Reading the interface of a minibinder against a GrpB family protein

The starting design is an 80-residue minibinder that lays its first two helices against a largely helical patch on its target, a GrpB family protein from Oceanospirillales. Every structure and binding effect described here is computed, and none is measured.

Target sequence: MAEAKTQVPPLRYCSELLEQIDCVFNWLENAVSTVLPDASIEHIGSSAVPGSLTKGDVDIMVLVDETDFSAAKYVLDEAFGYNPEMPPEADFVSYSGEYQGTDFGIQLVCGNDDKFGFIRWREALGTDPELLEQYNQAKVSRANCSMDEYREAKSGLILRYLEEH

Starting binder: QPFTKKELEDLETRLTIFLRALKKAEDPETAEKIIKLLIKFVTKVIKKADPGDAAEFRAILLDALDDSGGFGGKDLKALV

Backbone model:
């Protein structure tokens, strides 16, 4: 059975989308903090890095204490839908959705924020212009590929960076 | 402060989230933490509401607790 290939949406610089990104992030932050007031919420992914090319989606990391993870998961399960591409784990759940035409992701994690590398990657892209250019070029070179090929190229670069640093 | 219709709908949605999560929680420690989150939410709502809106929200809450079989409801009813 041939998979219906989803084309990569047009890539744009974050600077072209700031109002949209800020609107969606603020909505997400409010939606989560209302039900999980003690959680730490971070803007992550390409939309959190100036100078990055992005599809325009907005991602957050929601960090809770290890002892609160189960309660947080039960609560967020009722508020959001699972991301079908990232199966839940004992310390990680991914949710996805759409707000005002913009895709969003929520990564619920516990323990510490270094385990998954979301913050380290954001900081790396924000402080290393050569890495940011390499990441942007990986995205451009895959602009006419399927979303699976696009994601694989990005993940490969991220994994190599986190393994070396 | 008076609630708009939109604000009341948003509050009811949040209450429903907590009550559904609580109904699904399988262990007592998880359920207790969800109850604590719900109590924090209810406490903030009641402190900000004027008496008429607080009474309306209280009526919605009590109806939802009766439907849920009363788990944790004694503590919540004491707050209202």
């Amino acid at each position: 059975m041939a998979e219906a290939k989803t084309q990569v949406p047009p890539l744009r610089y974050c600077s072209e989308l700031l109002e949209q990104i800020d609107c969606v992030f603020n909505w997400l932050e409010n939606a989560v903090s209302t039900v999980l007031p003690d959680a730490s919420i971070e803007h992550i992914g390409s939309s959190a890095v100036p100078g990055s090319l992005t599809k325009g989606d907005v991602d957050i990391m929601v960090l809770v204490d290890e002892t609160d993870f189960s309660a947080a998961k039960y609560v967020l399960d009722e508020a959001f839908g699972y991301n079908p591409e990232m199966p839940p784990e004992a310390d990680f759940v991914s949710y996805s959705g759409e707000y005002q035409g913009t895709d969003f992701g929520i990564q619920l994690v516990c323990g510490n924020d270094d385990k998954f590398g979301f913050i380290r990657w954001r900081e790396a892209l924000g402080t290393d212009p050569e890495l940011l250019e390499q990441y942007n070029q990986a995205k451009v070179s895959r602009a006419n590929c399927s979303m699976d090929e696009y994601r694989e190229a990005k993940s490969g670069l991220i994994l190599r960076y986190l393994e070396e640093h | 402060q008076p609630f708009t219709k939109k604000e009341l709908e948003d509050l009811e949605t949040r209450l429903t989230i907590f009550l559904r999560a609580l109904k699904k929680a399988e262990d007592p420690e998880t359920a207790e933490k969800i109850i604590k989150l719900l109590i924090k939410f209810v406490t903030k709502v009641i402190k900000k509401a004027d008496p008429g809106d607080a009474a309306e929200f209280r009526a919605i809450l009590l109806d939802a607790l009766d439907d849920s079989g009363g788990f944790g409801g004694k503590d919540l009813k004491a707050l209202v």

From binder helix 1, Ile17, Phe18 and Ala21 gather around target Val75, while Arg14 rests on target Thr34. Binder Arg20 and Lys24 lie against target Glu78, with Lys24 forming a salt bridge. From helix 2, Thr30 hydrogen-bonds to target Ser70, Ile34 covers target Ala71, Tyr74 and Val75, and Phe41 meets target Thr34. Binder Lys33 and Lys40 pair with target Asp68 and Asp38, respectively.

Each step makes substitutions in the binder and compares the result with the reference, the best design so far.

What does Phe18→Glu/Arg20→Asn/Lys33→Glu/Leu37→Met do to the starting design?

Prediction: Affinity falls sharply in the model. Glu18 only grazes target Val35 and Val75, which phenylalanine covered, and Glu33 puts a negative charge beside target Asp68, where lysine made a salt bridge. Lost hydrophobic packing and charge repulsion are both plausible causes. Asn20 still reaches target Glu78, and Met37 remains marginal.

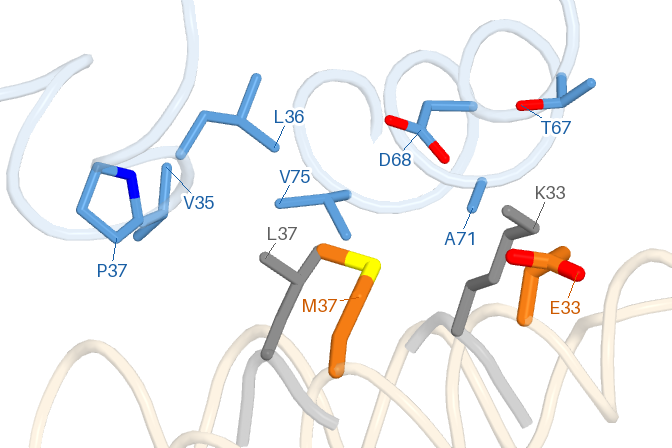
Lys33→Glu/Leu37→Met near target Asp68 and Val35, with old side chains gray, new ones orange and target residues blue. Throughout, dashed lines are the polar contacts of just the one model drawn; only those that persist from model to model count as bonds in the text.

How does Phe41→Met/Lys44→Leu compare?

Prediction: The variant ranks worse. Met41 does not keep the ring's contact with target Thr34, and Leu44 loses lysine's faint touch on target Pro37. Binder Ile34 also slips off target Tyr74 and Val75. A flexible chain may fill this edge less well than a ring.

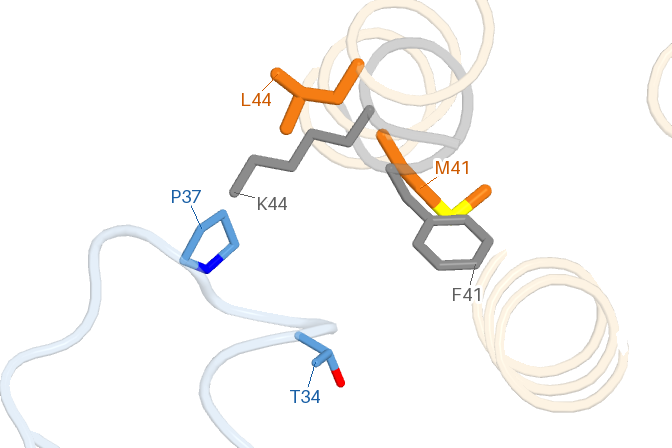
Phe41→Met/Lys44→Leu with target Thr34 and Pro37.

What follows from Phe18→Met/Arg20→Phe/Ala21→Asn/Ala25→Asn?

Prediction: The computed effect is strongly unfavorable. The binder has no reliable placement, so new contacts cannot be read. Ala21 sat against target Tyr74 and Val75, where a larger, polar asparagine may fit poorly, but it is only one of four suspects.

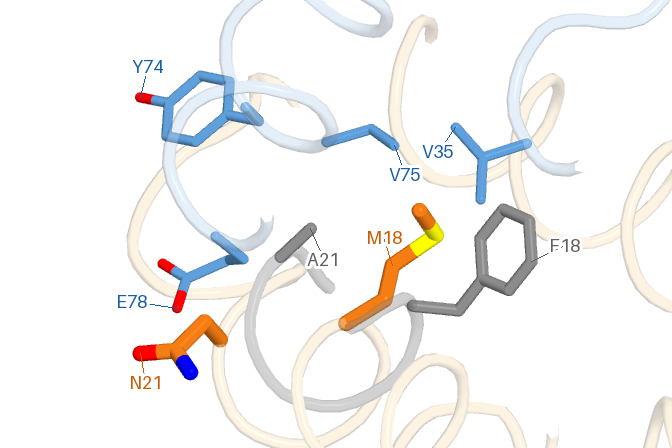
Phe18→Met/Ala21→Asn laid onto the reference pose, near target Val35, Tyr74 and Val75.

And Ala21→Asn/Glu26→Trp/Lys33→Leu/Lys44→Arg?

Prediction: Predicted affinity is far lower, and the docking is again uncertain. Asn21 recurs, and leucine at 33 can supply neither lysine's hydrogen bonds to target Thr67 nor its salt bridge to target Asp68.

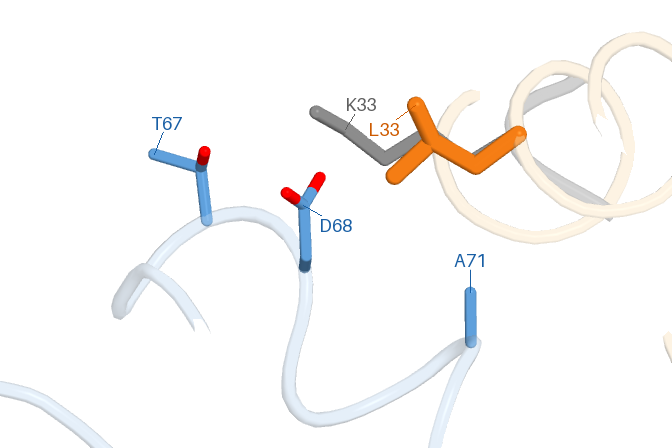
Lys33→Leu laid onto the reference pose, near target Thr67 and Asp68.

Where does Ile17→Ser/Phe18→Met/Arg20→Tyr/Lys24→Trp leave the design?

Prediction: It ranks much worse, with no dependable binding geometry. Serine removes most of the side chain that lay on target Val75, Glu78 and Ala79, and both positive charges beside target Glu78 disappear. Either loss could matter.

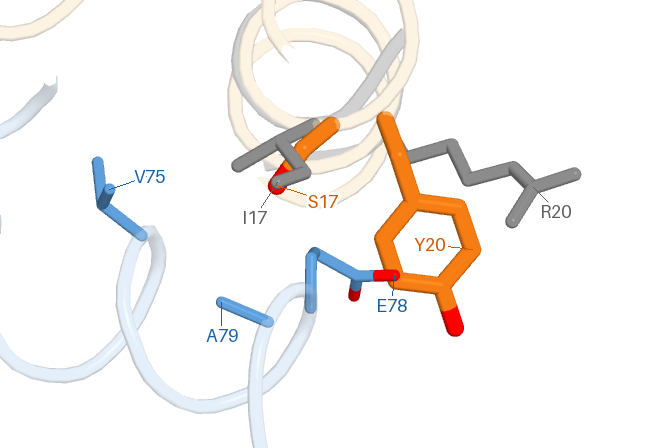
Ile17→Ser/Arg20→Tyr laid onto the reference pose, near target Val75, Glu78 and Ala79.

What happens with Arg14→Tyr/Phe18→Leu?

Prediction: Predicted affinity rises, and this variant becomes the reference. Arginine rested on target Thr34 alone, whereas Tyr14 spreads across target Ala31, Thr34 and Val35. Leu18 keeps both target valines, 35 and 75. Binder Leu37 now settles on target Leu36 and Pro37, although binder Ile34 leaves target Tyr74 and Val75. The ring and the smaller leucine may suit this mostly nonpolar surface together; their separate shares are unknown.

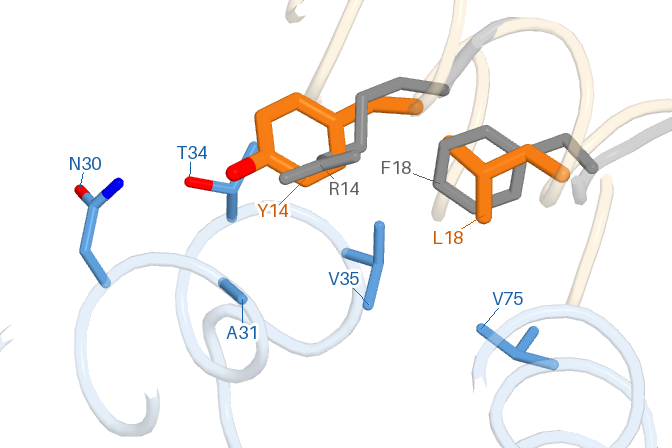
Arg14→Tyr/Phe18→Leu with target Ala31, Thr34, Val35 and Val75.

Starting from that design, what does Tyr14→His/Glu26→Trp bring?

Prediction: The predicted effect is negative. His14 keeps target Thr34 and Val35 but misses Ala31, and binder Leu37 loses target Leu36. Trp26 gains a hydrogen bond to target Tyr74, which glutamate scarcely reached. An added hydrogen bond need not improve a design, and here reduced packing may outweigh it.

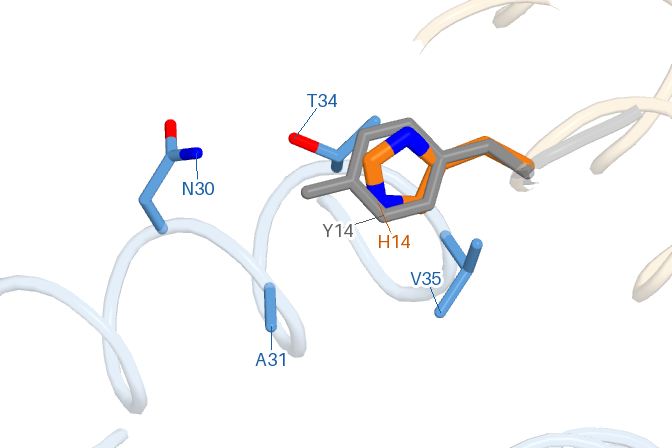
Tyr14→His with target Ala31, Thr34 and Val35.

How do two tyrosines fare, in Leu18→Tyr/Phe41→Tyr?

Prediction: The pair is computed to be unfavorable. Tyr18 hydrogen-bonds to the target backbone at Thr34 and Val35 but gives up target Val75, while Tyr41 stays on target Thr34. Binder Tyr14 and Leu37 lose target Ala31 and Leu36, respectively. Position 18 seems better used to span the two valines.

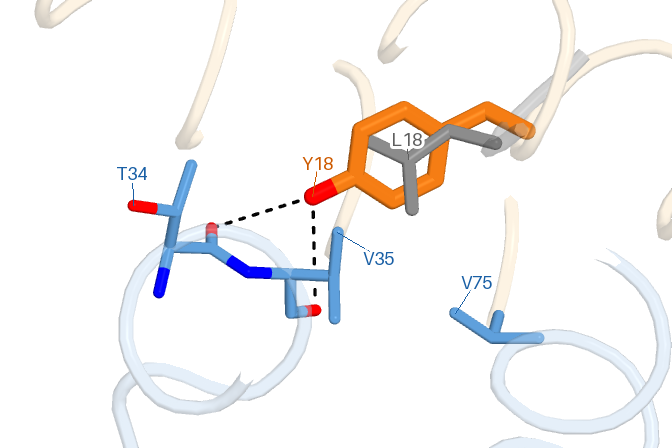
Leu18→Tyr with target Thr34, Val35 and Val75.

What about Lys24→Ile/Ala25→Pro/Leu37→Ser/Lys40→Arg?

Prediction: Predicted affinity drops steeply, and no convincing complex emerges. Ile24 cannot form a salt bridge with target Glu78, and Ser37 lacks the nonpolar bulk that met target Leu36 and Pro37. Proline may also distort the turn after helix 1. Arg40 at least retains its charge.

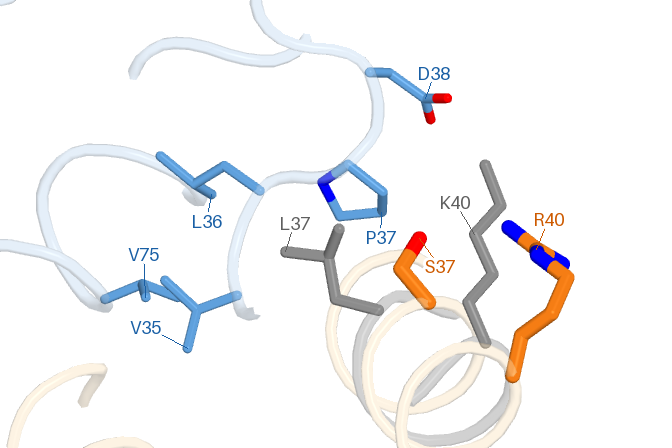
Leu37→Ser/Lys40→Arg laid onto the reference pose, near target Leu36, Pro37 and Asp38.

What is the effect of Arg20→Asn/Asp27→Thr/Thr30→Val/Lys33→Asn?

Prediction: The ranking is essentially unchanged, and the reference stays. Val30 keeps target Tyr74 but loses Ser70 and Ala71. Asn33 exchanges the salt bridge with target Asp68 for a hydrogen bond to the backbone of target Thr67. Asn20 still lies on target Glu78, and position 27 stays clear of the interface. These polar contacts appear negotiable, though gains and losses could be cancelling.

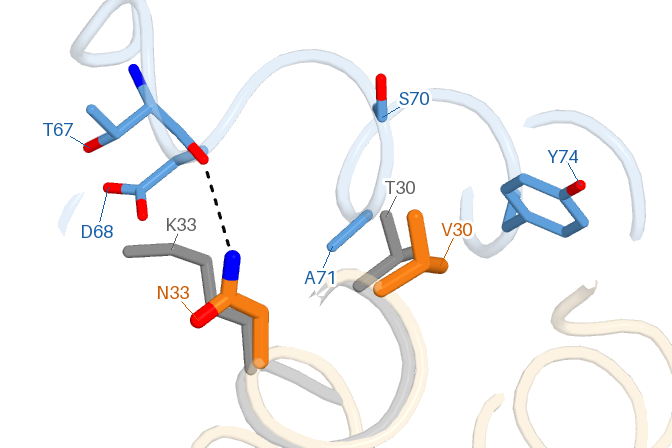
Thr30→Val/Lys33→Asn with target Thr67, Asp68, Ser70 and Tyr74.

How does Lys5→Glu/Tyr14→Arg/Leu15→Ala/Glu56→Thr turn out?

Prediction: Predicted affinity is lower. Arg14 reaches the same target residues as tyrosine, Ala31, Thr34 and Val35, and the other positions make no lasting contact, so the contacts do not explain the result. A ring may fit better, or Ala15 may weaken the binder's own packing.

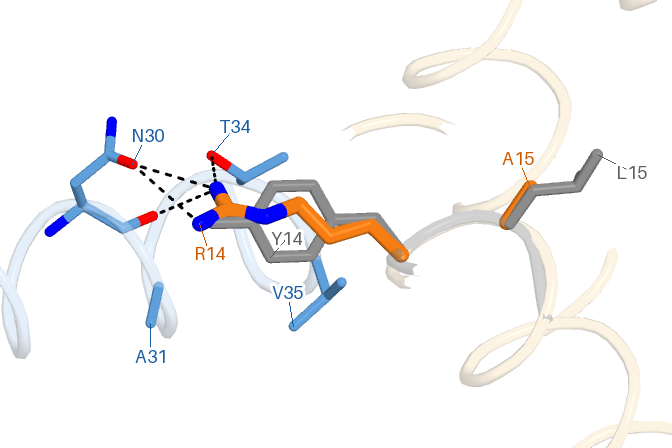
Tyr14→Arg/Leu15→Ala with target Ala31, Thr34 and Val35.

What comes of Ile17→Met/Ala21→Val/Glu26→Leu/Asp27→Asn?

Prediction: The predicted effect is strongly negative, and the binder's position is unresolved. Valine is nonpolar like alanine, but its branches may crowd target Tyr74 and Val75. The reshaped side chain at 17 and the two loop substitutions could also contribute.

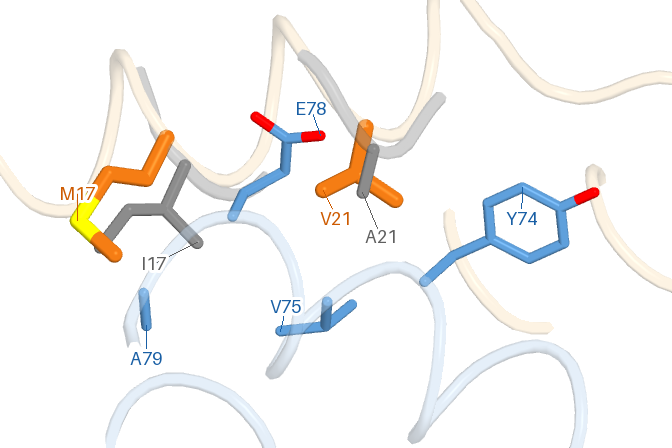
Ile17→Met/Ala21→Val laid onto the reference pose, near target Tyr74, Val75 and Glu78.

Now consider Lys24→Phe/Ala25→Gly: which way does it go?

Prediction: This design ranks worse. Phe24 still lies against target Tyr74 and Glu78, but the salt bridge is gone, suggesting that lysine's charge matters. Gly25 only brushes target Tyr74, as alanine did, though it may loosen the loop.

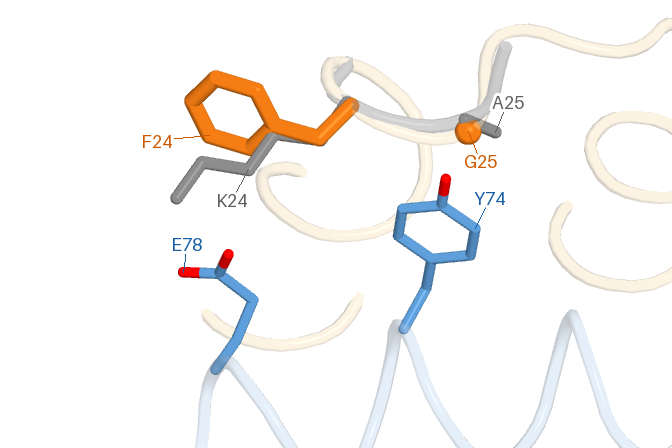
Lys24→Phe/Ala25→Gly with target Tyr74 and Glu78.

What does Asp10→Glu/Thr13→Asn/Ile60→Thr/Asp66→Arg change?

Prediction: The predicted effect is positive, and all four substitutions enter the reference. None of these positions, in helices 1 and 3, holds a steady target contact before or after, and binder Ile17 even loses target Val75. The contacts offer no explanation; an effect on the binder's fold or overall charge is possible.

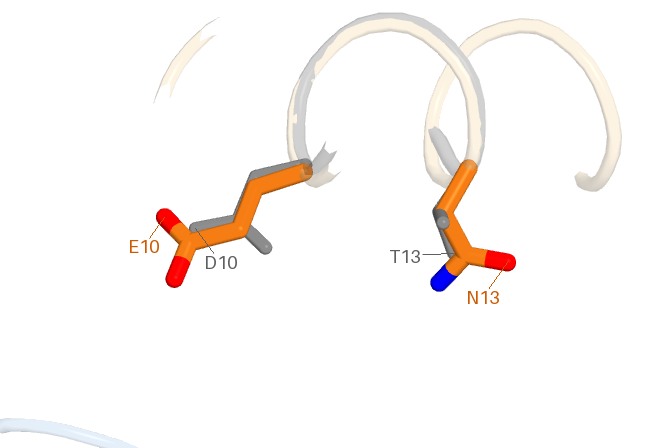
Asp10→Glu/Thr13→Asn, with no target residue close enough to be drawn.

On this background, what does Ala21→Pro/Lys24→Gly/Glu26→Leu/Phe41→Val do?

Prediction: It is computed to be highly unfavorable, with no trustworthy pose. Proline and glycine both tend to destabilize helices, and here they replace the residues facing target Tyr74. The salt bridge to target Glu78 and the ring on target Thr34 are removed too.

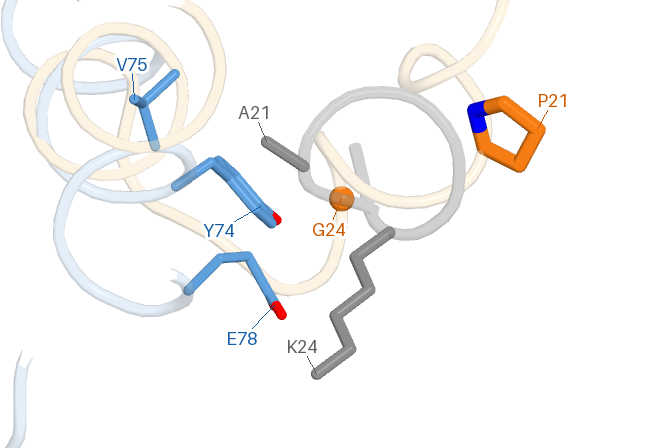
Ala21→Pro/Lys24→Gly laid onto the reference pose, near target Tyr74, Val75 and Glu78.

How is Leu18→Ser/Lys24→Glu/Glu26→Lys/Lys44→His received?

Prediction: Modelled affinity falls a long way, and the arrangement of the complex is in doubt. Serine is small and polar where leucine covered target Val35 and Val75, and Glu24 would face the like charge of target Glu78.

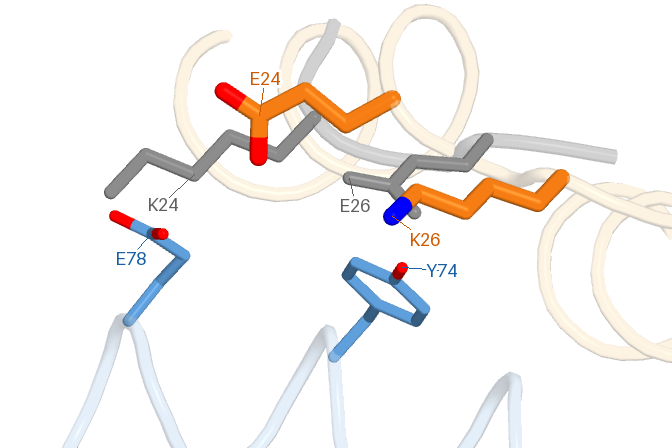
Lys24→Glu/Glu26→Lys laid onto the reference pose, near target Tyr74 and Glu78.

And the combination Ile17→Ser/Lys24→Glu/Glu26→Lys/Thr30→Ser?

Prediction: The variant ranks far worse and cannot be placed with confidence. The same charge swap now accompanies smaller side chains at 17, beside target Glu78 and Ala79, and at 30, beside target Ser70. Repulsion at 24 is a shared suspect, though it is never tested alone.

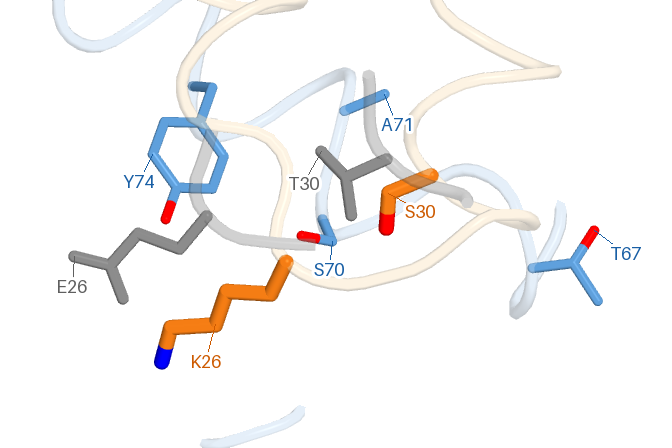
Thr30→Ser/Glu26→Lys laid onto the reference pose, near target Ser70, Ala71 and Tyr74.

What results from Leu18→Phe/Ala21→Lys?

Prediction: Predicted affinity is much lower, with no clear binding mode. The starting design docked with Phe18, so suspicion falls mainly on Lys21, a long, charged side chain where a methyl group met target Tyr74 and Val75.

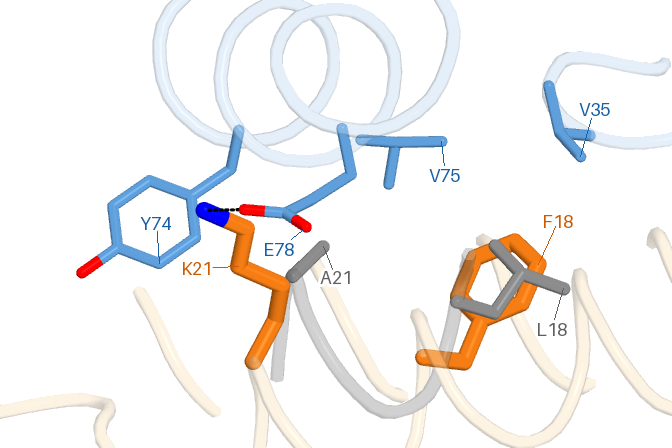
Ala21→Lys/Leu18→Phe with target Val35, Tyr74 and Val75.

The best design overall carries Arg14→Tyr/Phe18→Leu and Asp10→Glu/Thr13→Asn/Ile60→Thr/Asp66→Arg. It ranks far better than the start, and its interface is predicted with confidence.

Final binder: QPFTKKELEELENYLTILLRALKKAEDPETAEKIIKLLIKFVTKVIKKADPGDAAEFRATLLDALRDSGGFGGKDLKALV

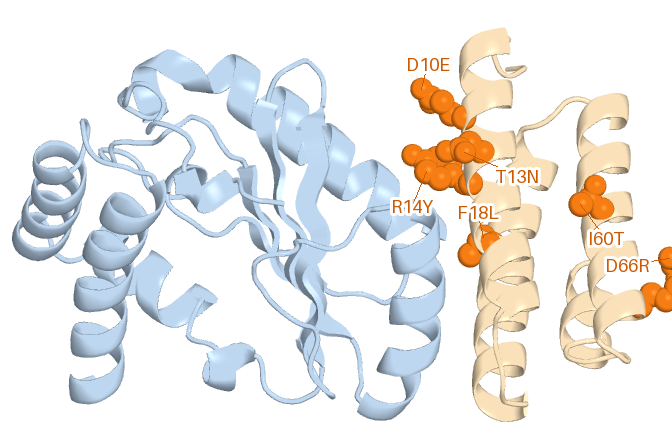
The final complex, with the target pale blue, the binder pale orange and side chains that differ from the start as orange spheres.

What, then, does this target want? The predictions favor nonpolar coverage of target Ala31, Thr34, Val35 and Val75, supplied by binder Tyr14 together with Leu18. They favor a small alanine at binder position 21, against target Tyr74 and Val75, and a lysine at 24 to pair with target Glu78. Around these, the best design keeps binder Ile17 on target Glu78 and Ala79, Ile34 on target Ala71, Leu37 on target Leu36 and Pro37, Phe41 on target Thr34, and Lys40 paired with target Asp38. Binder positions 20, 30 and 33 appear more forgiving.

The predictions disfavor polar or charged residues at binder position 18, anything bulkier than alanine at 21, acidic residues facing target Asp68 or Glu78, and proline or glycine near the end of helix 1. Because the substitutions came in groups, each of these preferences is an inference from the pattern across steps.